# A minibinder against a DUF306 domain

An alanine on an exposed strand marks this site on the DUF306 domain-containing protein from Arenimonas sp. SCN 70-307. Its side chain is only a methyl group, yet strands and a helix of the starting 73-residue minibinder converge on it. All structures and outcomes here are computed, and none is measured.

Target sequence: MEPEAAESADGNAGAGAADAPAWQGVTWQIIEAGGAAVPEGSPASIEFNIEGQVTGNSGCNRFTGGYVAEGDGLTFQPIAGTRMMCPPEAMAVETAVFAVLQGQARVSVDADGRLVVEGAGGTLVAVPAN

Starting binder: GIYVQPSAYEYKFYIPKDRPLTLDEAKELFFFAYKYFYPEYSSKEVKELIENYEHSKKEEGDNIVWIFRLINQ

Here is the predicted structure of the unmutated complex.
């Protein structure tokens, strides 16, 4: 008896094959990082493109790197940013943002249309930017 | 965190020593950084362009610095 039903049973490896995830290709304005609110005028933002690149602004510096998505799981590859000095409040936002963008995370779009990224370093919440 | 310092002939990536990168990870970071700085190039074009760079690394303070330098012709 062949276990033919098991070849795809390992989960979400096929996510994004035919349909892009709702969060991909959207520019997101970050409104919370690490439990701290991000000021409404902050440039903090994030985008995940279809080529496996994540880009954005930490609240201070622009950043880029790679990511891999499998279902609702994200694996962040190393992310590099520019090195501007900003006021302490913006540097605190940057620290919180980069803490989330490491290693394994879960990604979803909640009922209010918000991006939620939950990683070991904290949670990032964002809304669609125009 | 990791930061990048581009110039006309080299890209430096400053990586904290407590979370070092493998060569493959550093090359992938360079690829995505290059695409970021040259967004009009396709992935194929960037793959070809970065072949003109050689790599090295060194320690600087609390960082390992990966250096991708344009090969002199």
């Amino acid at each position: 008896m062949e276990p033919e039903a098991a070849e795809s049973a390992d989960g979400n490896a096929g996510a994004g094959a035919a349909d892009a995830p709702a969060w991909q290709g959207v520019t997101w304005q970050i409104i919370e990082a690490g439990g701290a609110a991000v000021p409404e005028g902050s440039p903090a933002s994030i985008e995940f493109n279809i080529e496996g690149q994540v880009t954005g602004n930490s609240g201070c510096n622009r950043f880029t790197g790679g990511y891999v998505a499998e279902g609702d799981g994200l694996t962040f590859q190393p992310i590099a940013g520019t090195r501007m000095m900003c006021p302490p409040e913006a540097m605190a936002v940057e620290t919180a943002v980069f803490a989330v963008l490491q290693g394994q995370a879960r990604v979803s779009v909640d009922a209010d249309g918000r991006l939620v990224v939950e990683g070991a370093g904290g949670t990032l919440v964002a809304v669609p930017a125009n | 965190g990791i930061y990048v310092q581009p110039s006309a002939y080299e890209y430096k990536f400053y990586i904290p020593k407590d979370r070092p990168l493998t060569l493959d990870e550093a090359k992938e970071l360079f690829f995505f950084a290059y695409k970021y700085f040259y967004p009009e190039y396709s992935s194929k074009e960037v793959k070809e362009l970065i072949e003109n760079y050689e790599h090295s690394k060194k320690e600087e303070g609390d960082n390992i610095v990966w250096i991708f330098r344009l090969i002199n012709q």

That alanine is target A80. The binder's first strand pairs with neighbouring G81 through backbone hydrogen bonds, while its first helix lies across a glycine-rich stretch of the target's sheet. Each variant is compared with the baseline, the best design so far. Substitutions always refer to the binder.

## The Q77 contact and the binder's strands

E28K reverses a charge on the first helix, where E28 rests against target Q77 and hydrogen-bonds to it. If this substitution is made, binding is likely to be poorer. No reliable complex emerges. Glutamine's amide can partner either side chain, so this contact alone does not explain the loss.

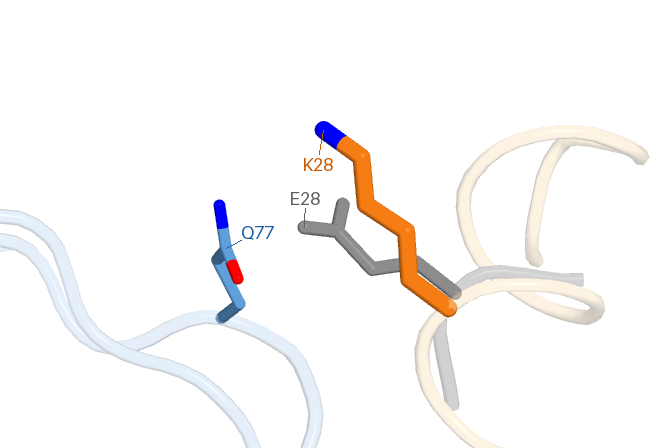
E28K beside target Q77, with the old side chain gray, the new one orange and target residues blue. Only one of the repeated predictions is pictured each time, with dashes for its possible hydrogen bonds; only those that persist from model to model count as bonds in the text.

Y3F removes the hydroxyl from a first-strand tyrosine that lies against target R83 and hydrogen-bonds to it. Under this variant, interaction with the target is predicted to be disfavoured. The binder's placement becomes uncertain. Phenylalanine keeps the ring, which suggests that the hydroxyl helps here.

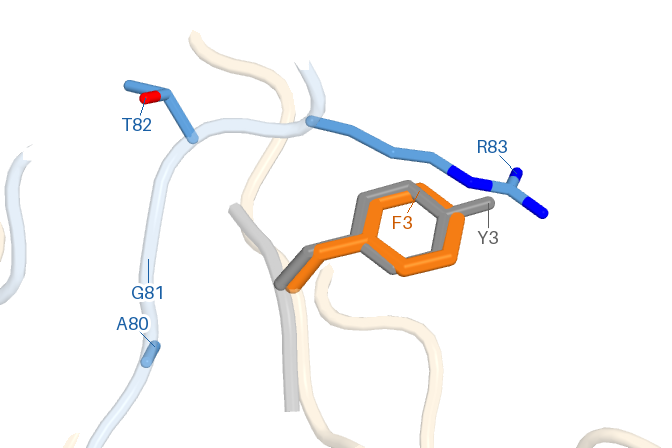
Y3F near target G81, T82 and R83.

I2M/F13I changes two residues that touch target A80; I2 also pairs with the backbone of G81. The binder carrying both is predicted to underperform the baseline. It has no dependable docking position. A more flexible chain and a lost ring may loosen the enclosure around A80, though their effects cannot be separated.

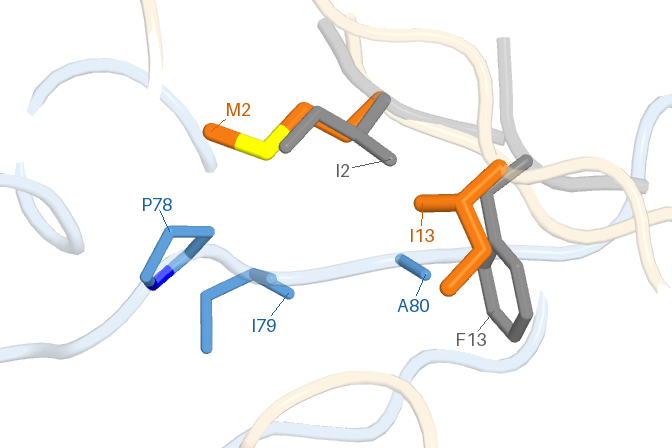
I2M/F13I near target P78, I79 and A80.

P6A replaces a first-strand proline that has no steady target contact. When modelled, it appears to impair binding. The complex is poorly defined, and contacts offer no explanation. Proline restricts the backbone, so it may help shape the strand.

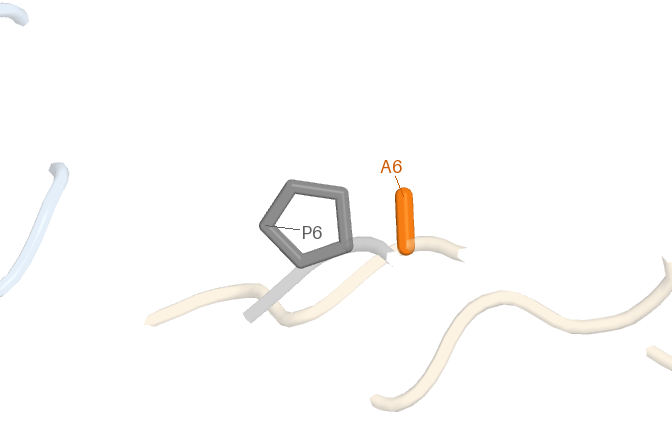
P6A, with no target residue close enough to be drawn.

## The glycine patch and its surroundings

F32Y adds a hydroxyl to the helix residue that covers target G52, Q53, G65 and G66 and makes a backbone hydrogen bond with Q53. Against the baseline, it is predicted to give a poorer binder. No trustworthy arrangement is found. Glycines leave a flat surface that a ring can approach closely, and there may be no room or partner for a hydroxyl.

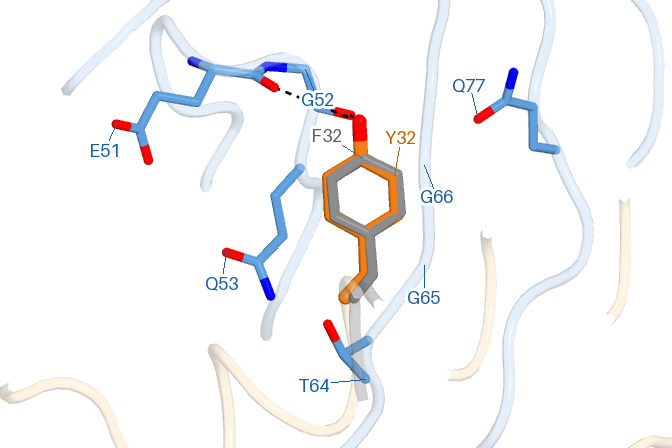
F32Y over target G52, Q53, G65 and G66.

F32V puts a small, branched side chain in place of that same ring. With this substitution, binding is likely to be weaker. The model cannot place the binder with assurance. Valine is hydrophobic, but probably too short to cover the glycines.

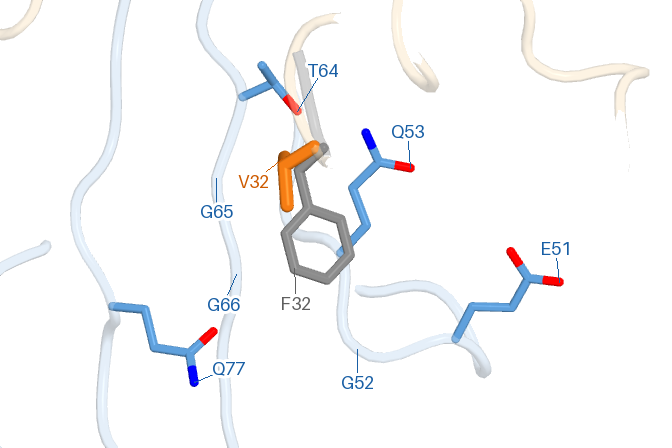
F32V laid onto the earlier design's pose, near target G52, Q53, G65 and G66.

R19E reverses the charge of a binder loop residue that hydrogen-bonds to target Q102. Interaction with the target is expected to be essentially unaffected. E19 only grazes Q102, so the original bond seems to contribute little, as is common for polar contacts exposed to water. The baseline keeps R19.

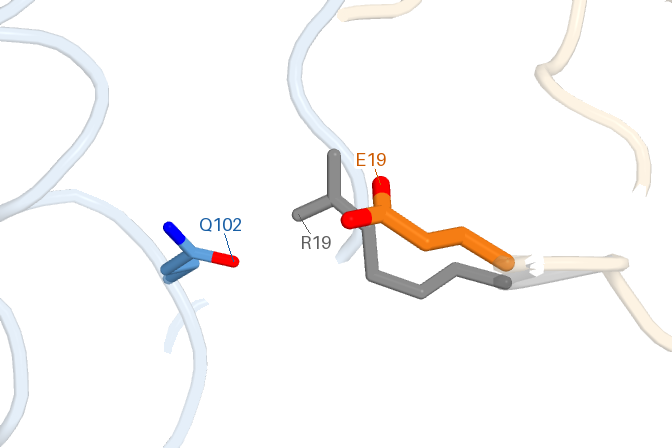
R19E beside target Q102.

I2M/F32I alters both the isoleucine on target A80 and the ring on the glycine patch. This variant is predicted to bind less well than the baseline. Its position on the target is unresolved. Isoleucine may lack the flat face that suits the patch, but M2 could also be responsible.

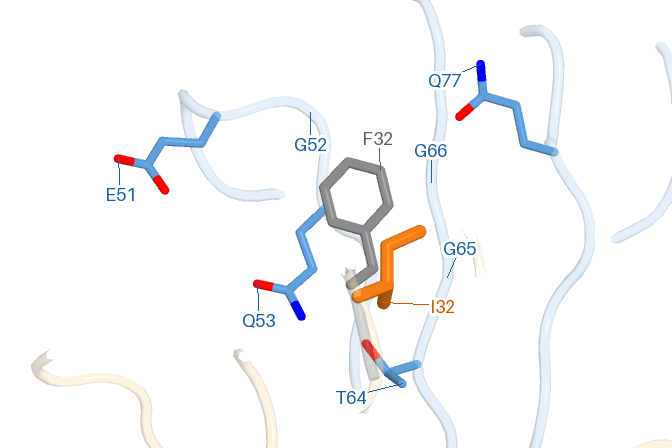
F32I laid onto the earlier design's pose, near target G52, Q53, G65 and G66.

V4L lengthens a first-strand residue that touches target A80 and hydrogen-bonds to G81 backbone to backbone. In the model, it appears to weaken binding. No convincing complex forms. Valine branches close to the backbone and favours strands, whereas leucine may both crowd A80 and support the pairing less well.

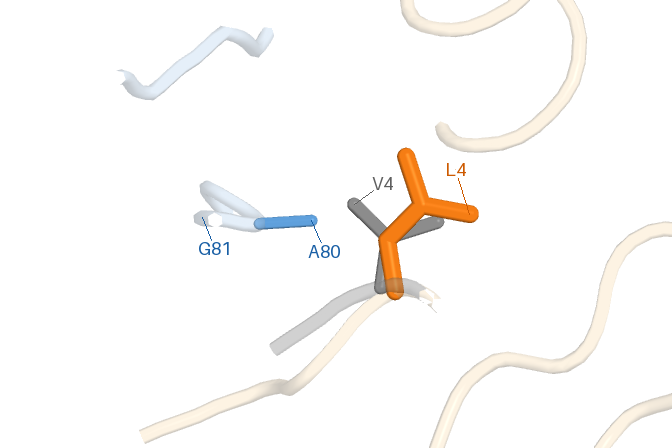
V4L beside target A80 and G81.

## The first helix and the R83 loop

E28K/Y36L combines the charge reversal at target Q77 with replacement of a tyrosine that lies on target T55, R62 and T64 and hydrogen-bonds to R62. Against the baseline, the pair is predicted to make a better binder, and both substitutions are carried forward.

K28 keeps the packing and hydrogen bond with Q77. L36 touches only T64, while binder F37 gains contact with target T82. The smaller leucine may let the helix settle differently. Since E28K alone fares worse, Y36L is the likelier source of the gain, though it is not tested alone and the two may cooperate.

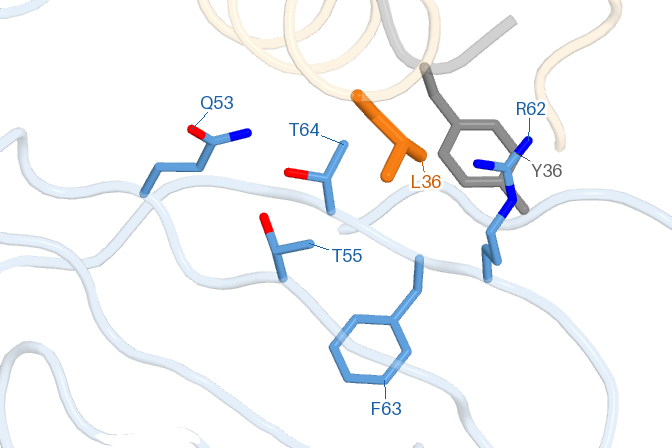
Y36L near target T55, R62 and T64.

Q5E adds a negative charge to the first strand, where Q5 has no steady target contact. With it, binding is likely to be better, and E5 joins the baseline. The glutamate just brushes target R83; elsewhere, binder F32 gains contact with T64 and L36 with R62. Attraction to the positive arginine is plausible, although no salt bridge appears.

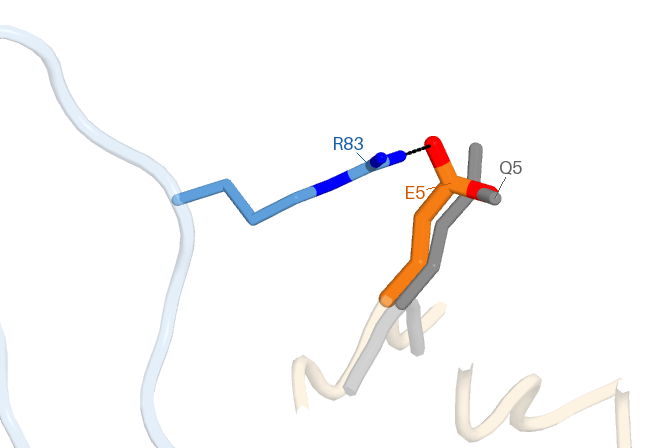
Q5E near target R83.

E25M replaces a first-helix glutamate that makes no lasting contact with the target. Under this variant, interaction is predicted to be strongly favoured, and it becomes the baseline.

M25 rests on target P78. Binder V4 now also packs against G81, and L36 gains a backbone hydrogen bond with R62, while F32 loses its contacts with G52 and T64. A flexible, nonpolar methionine probably suits the proline ring much better than a charged group that prefers water.

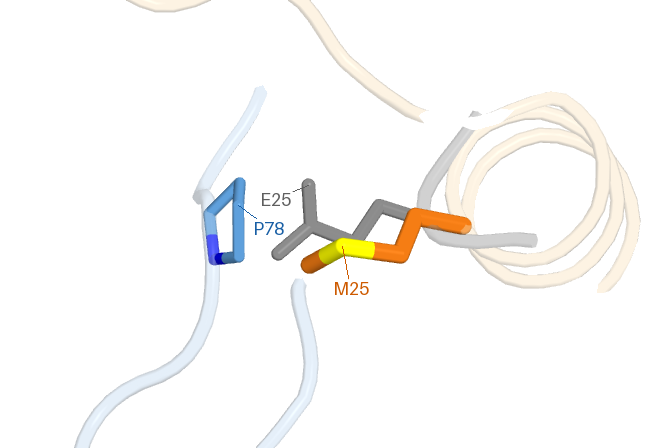
E25M beside target P78.

## The face over P78 and A80

M25L/L29F changes the methionine on target P78 and the leucine one helical turn away, which touches A80. This binder is predicted to fall far below the baseline. It finds no secure position. Leucine may lack methionine's reach, or phenylalanine may overfill the space by A80; the pair cannot distinguish these causes.

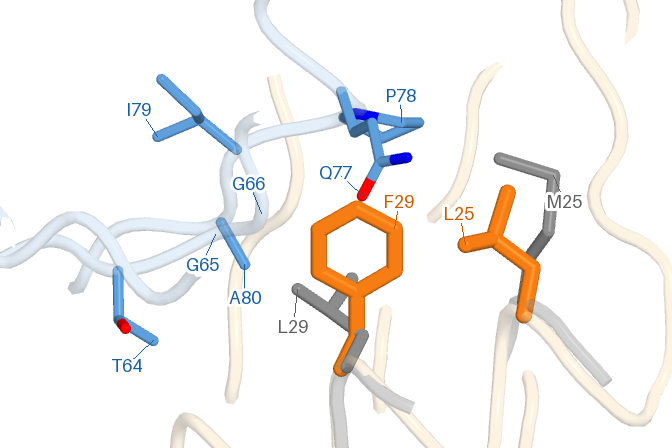
M25L/L29F laid onto the earlier design's pose, near target P78, I79 and A80.

A33Y puts a large ring on the first helix, where alanine makes only marginal contact with target T64. When modelled, it appears to impair binding severely. The docking becomes unreliable. Sparse contact need not mean spare room: alanine may be what lets the helix lie close to the sheet.

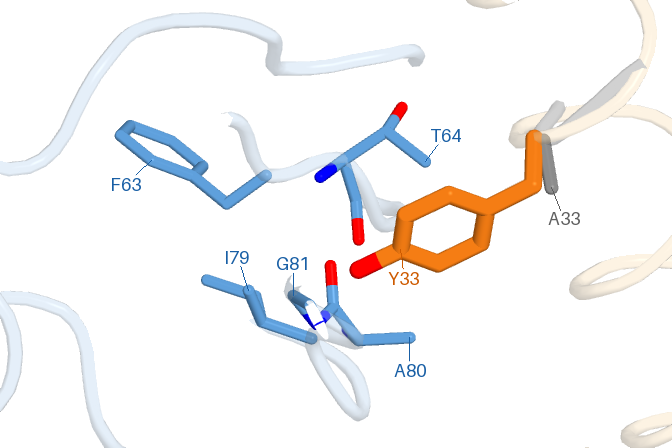
A33Y laid onto the earlier design's pose, near target T64, I79 and A80.

L21Y/L29W enlarges the loop leucine on target P78 and the helix leucine on A80. The pair is predicted to leave a far poorer binder. No credible bound arrangement results. Crowding would fit both this variant and the one containing L29F, but neither isolates position 29.

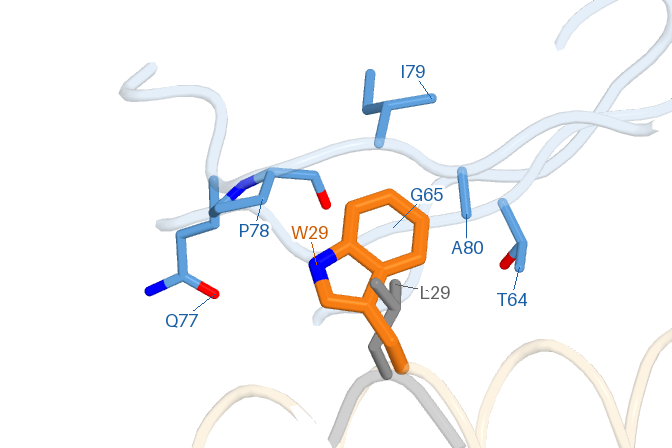
L29W laid onto the earlier design's pose, near target P78, I79 and A80.

## The strand beside G81

Y3N shortens the tyrosine that, in the current baseline, packs against target R83 without its original hydrogen bond. If this substitution is made, binding is likely to be much poorer. N3 still touches R83, and binder I2 gains a backbone hydrogen bond with I79 while L36 reaches F63. Added contacts are thus no guarantee of improvement. Taken with Y3F, the result suggests that both the broad ring and its hydroxyl are useful.

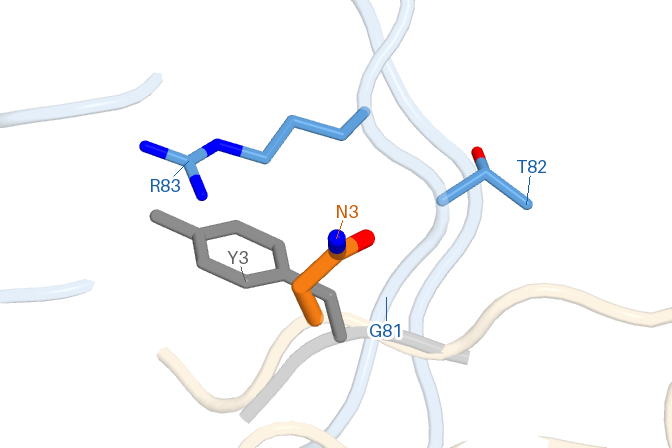
Y3N near target G81, T82 and R83.

V4T swaps a methyl group for a hydroxyl on the valine that touches target A80 and G81 and pairs with the latter's backbone. Interaction is predicted to be strongly disfavoured. T4 keeps the backbone bond but loses both packing contacts, while binder I2 picks up P78. Threonine is shaped much like valine, so polarity is the likely problem. Together with V4L, this points to a need for a compact, nonpolar side chain.

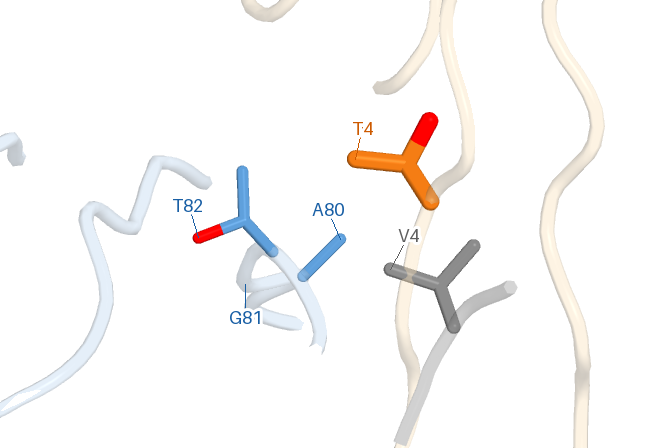
V4T near target A80, G81 and T82.

## The assembled interface

The best design overall carries Q5E/E25M/E28K/Y36L. It is predicted to bind far better than the starting design, and its modelled interface is a confident one.

Final binder: GIYVEPSAYEYKFYIPKDRPLTLDMAKKLFFFAYKLFYPEYSSKEVKELIENYEHSKKEEGDNIVWIFRLINQ

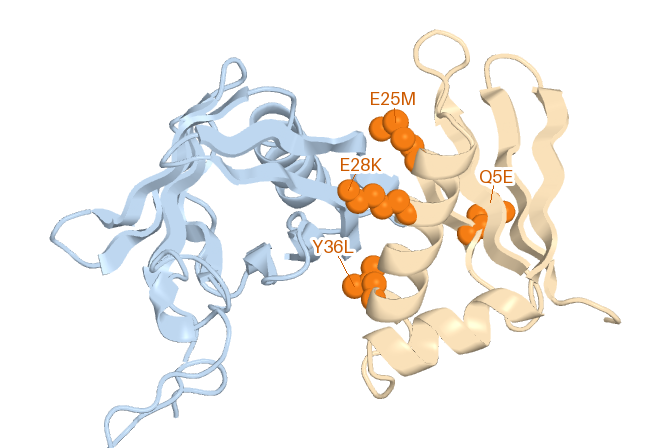
The whole final complex, with the target pale blue, the binder pale orange and side chains that differ from the start as orange spheres.

## What this target wants

The predictions favour a close, nonpolar fit around target P78 and A80. Binder I2 and V4 pair with the backbone of G81 and join F13 and L29 around A80, while L21 and M25 cover P78. Methionine at 25 gives the largest predicted gain, and position 4 prefers valine to a longer or more polar residue.

On the glycine patch, the predictions favour phenylalanine at binder position 32, with a small residue at 33. Leucine at 36, paired with lysine at 28, suits the surface from target R62 and T64 across to Q77. Near target R83, tyrosine at 3 and glutamate at 5 are preferred. Binder K35 and S43 make polar contacts with target E51, and F37 touches T82, but these positions are untested. Position 19 tolerates either charge.

The changes to avoid, by these predictions, are removing the proline at 6, trading away the side chains at 3, 4 or 32, and adding a large ring at 33. Aromatics at 21 and 29 and replacements at 2 and 13 also look unpromising, though that evidence comes only from combined substitutions.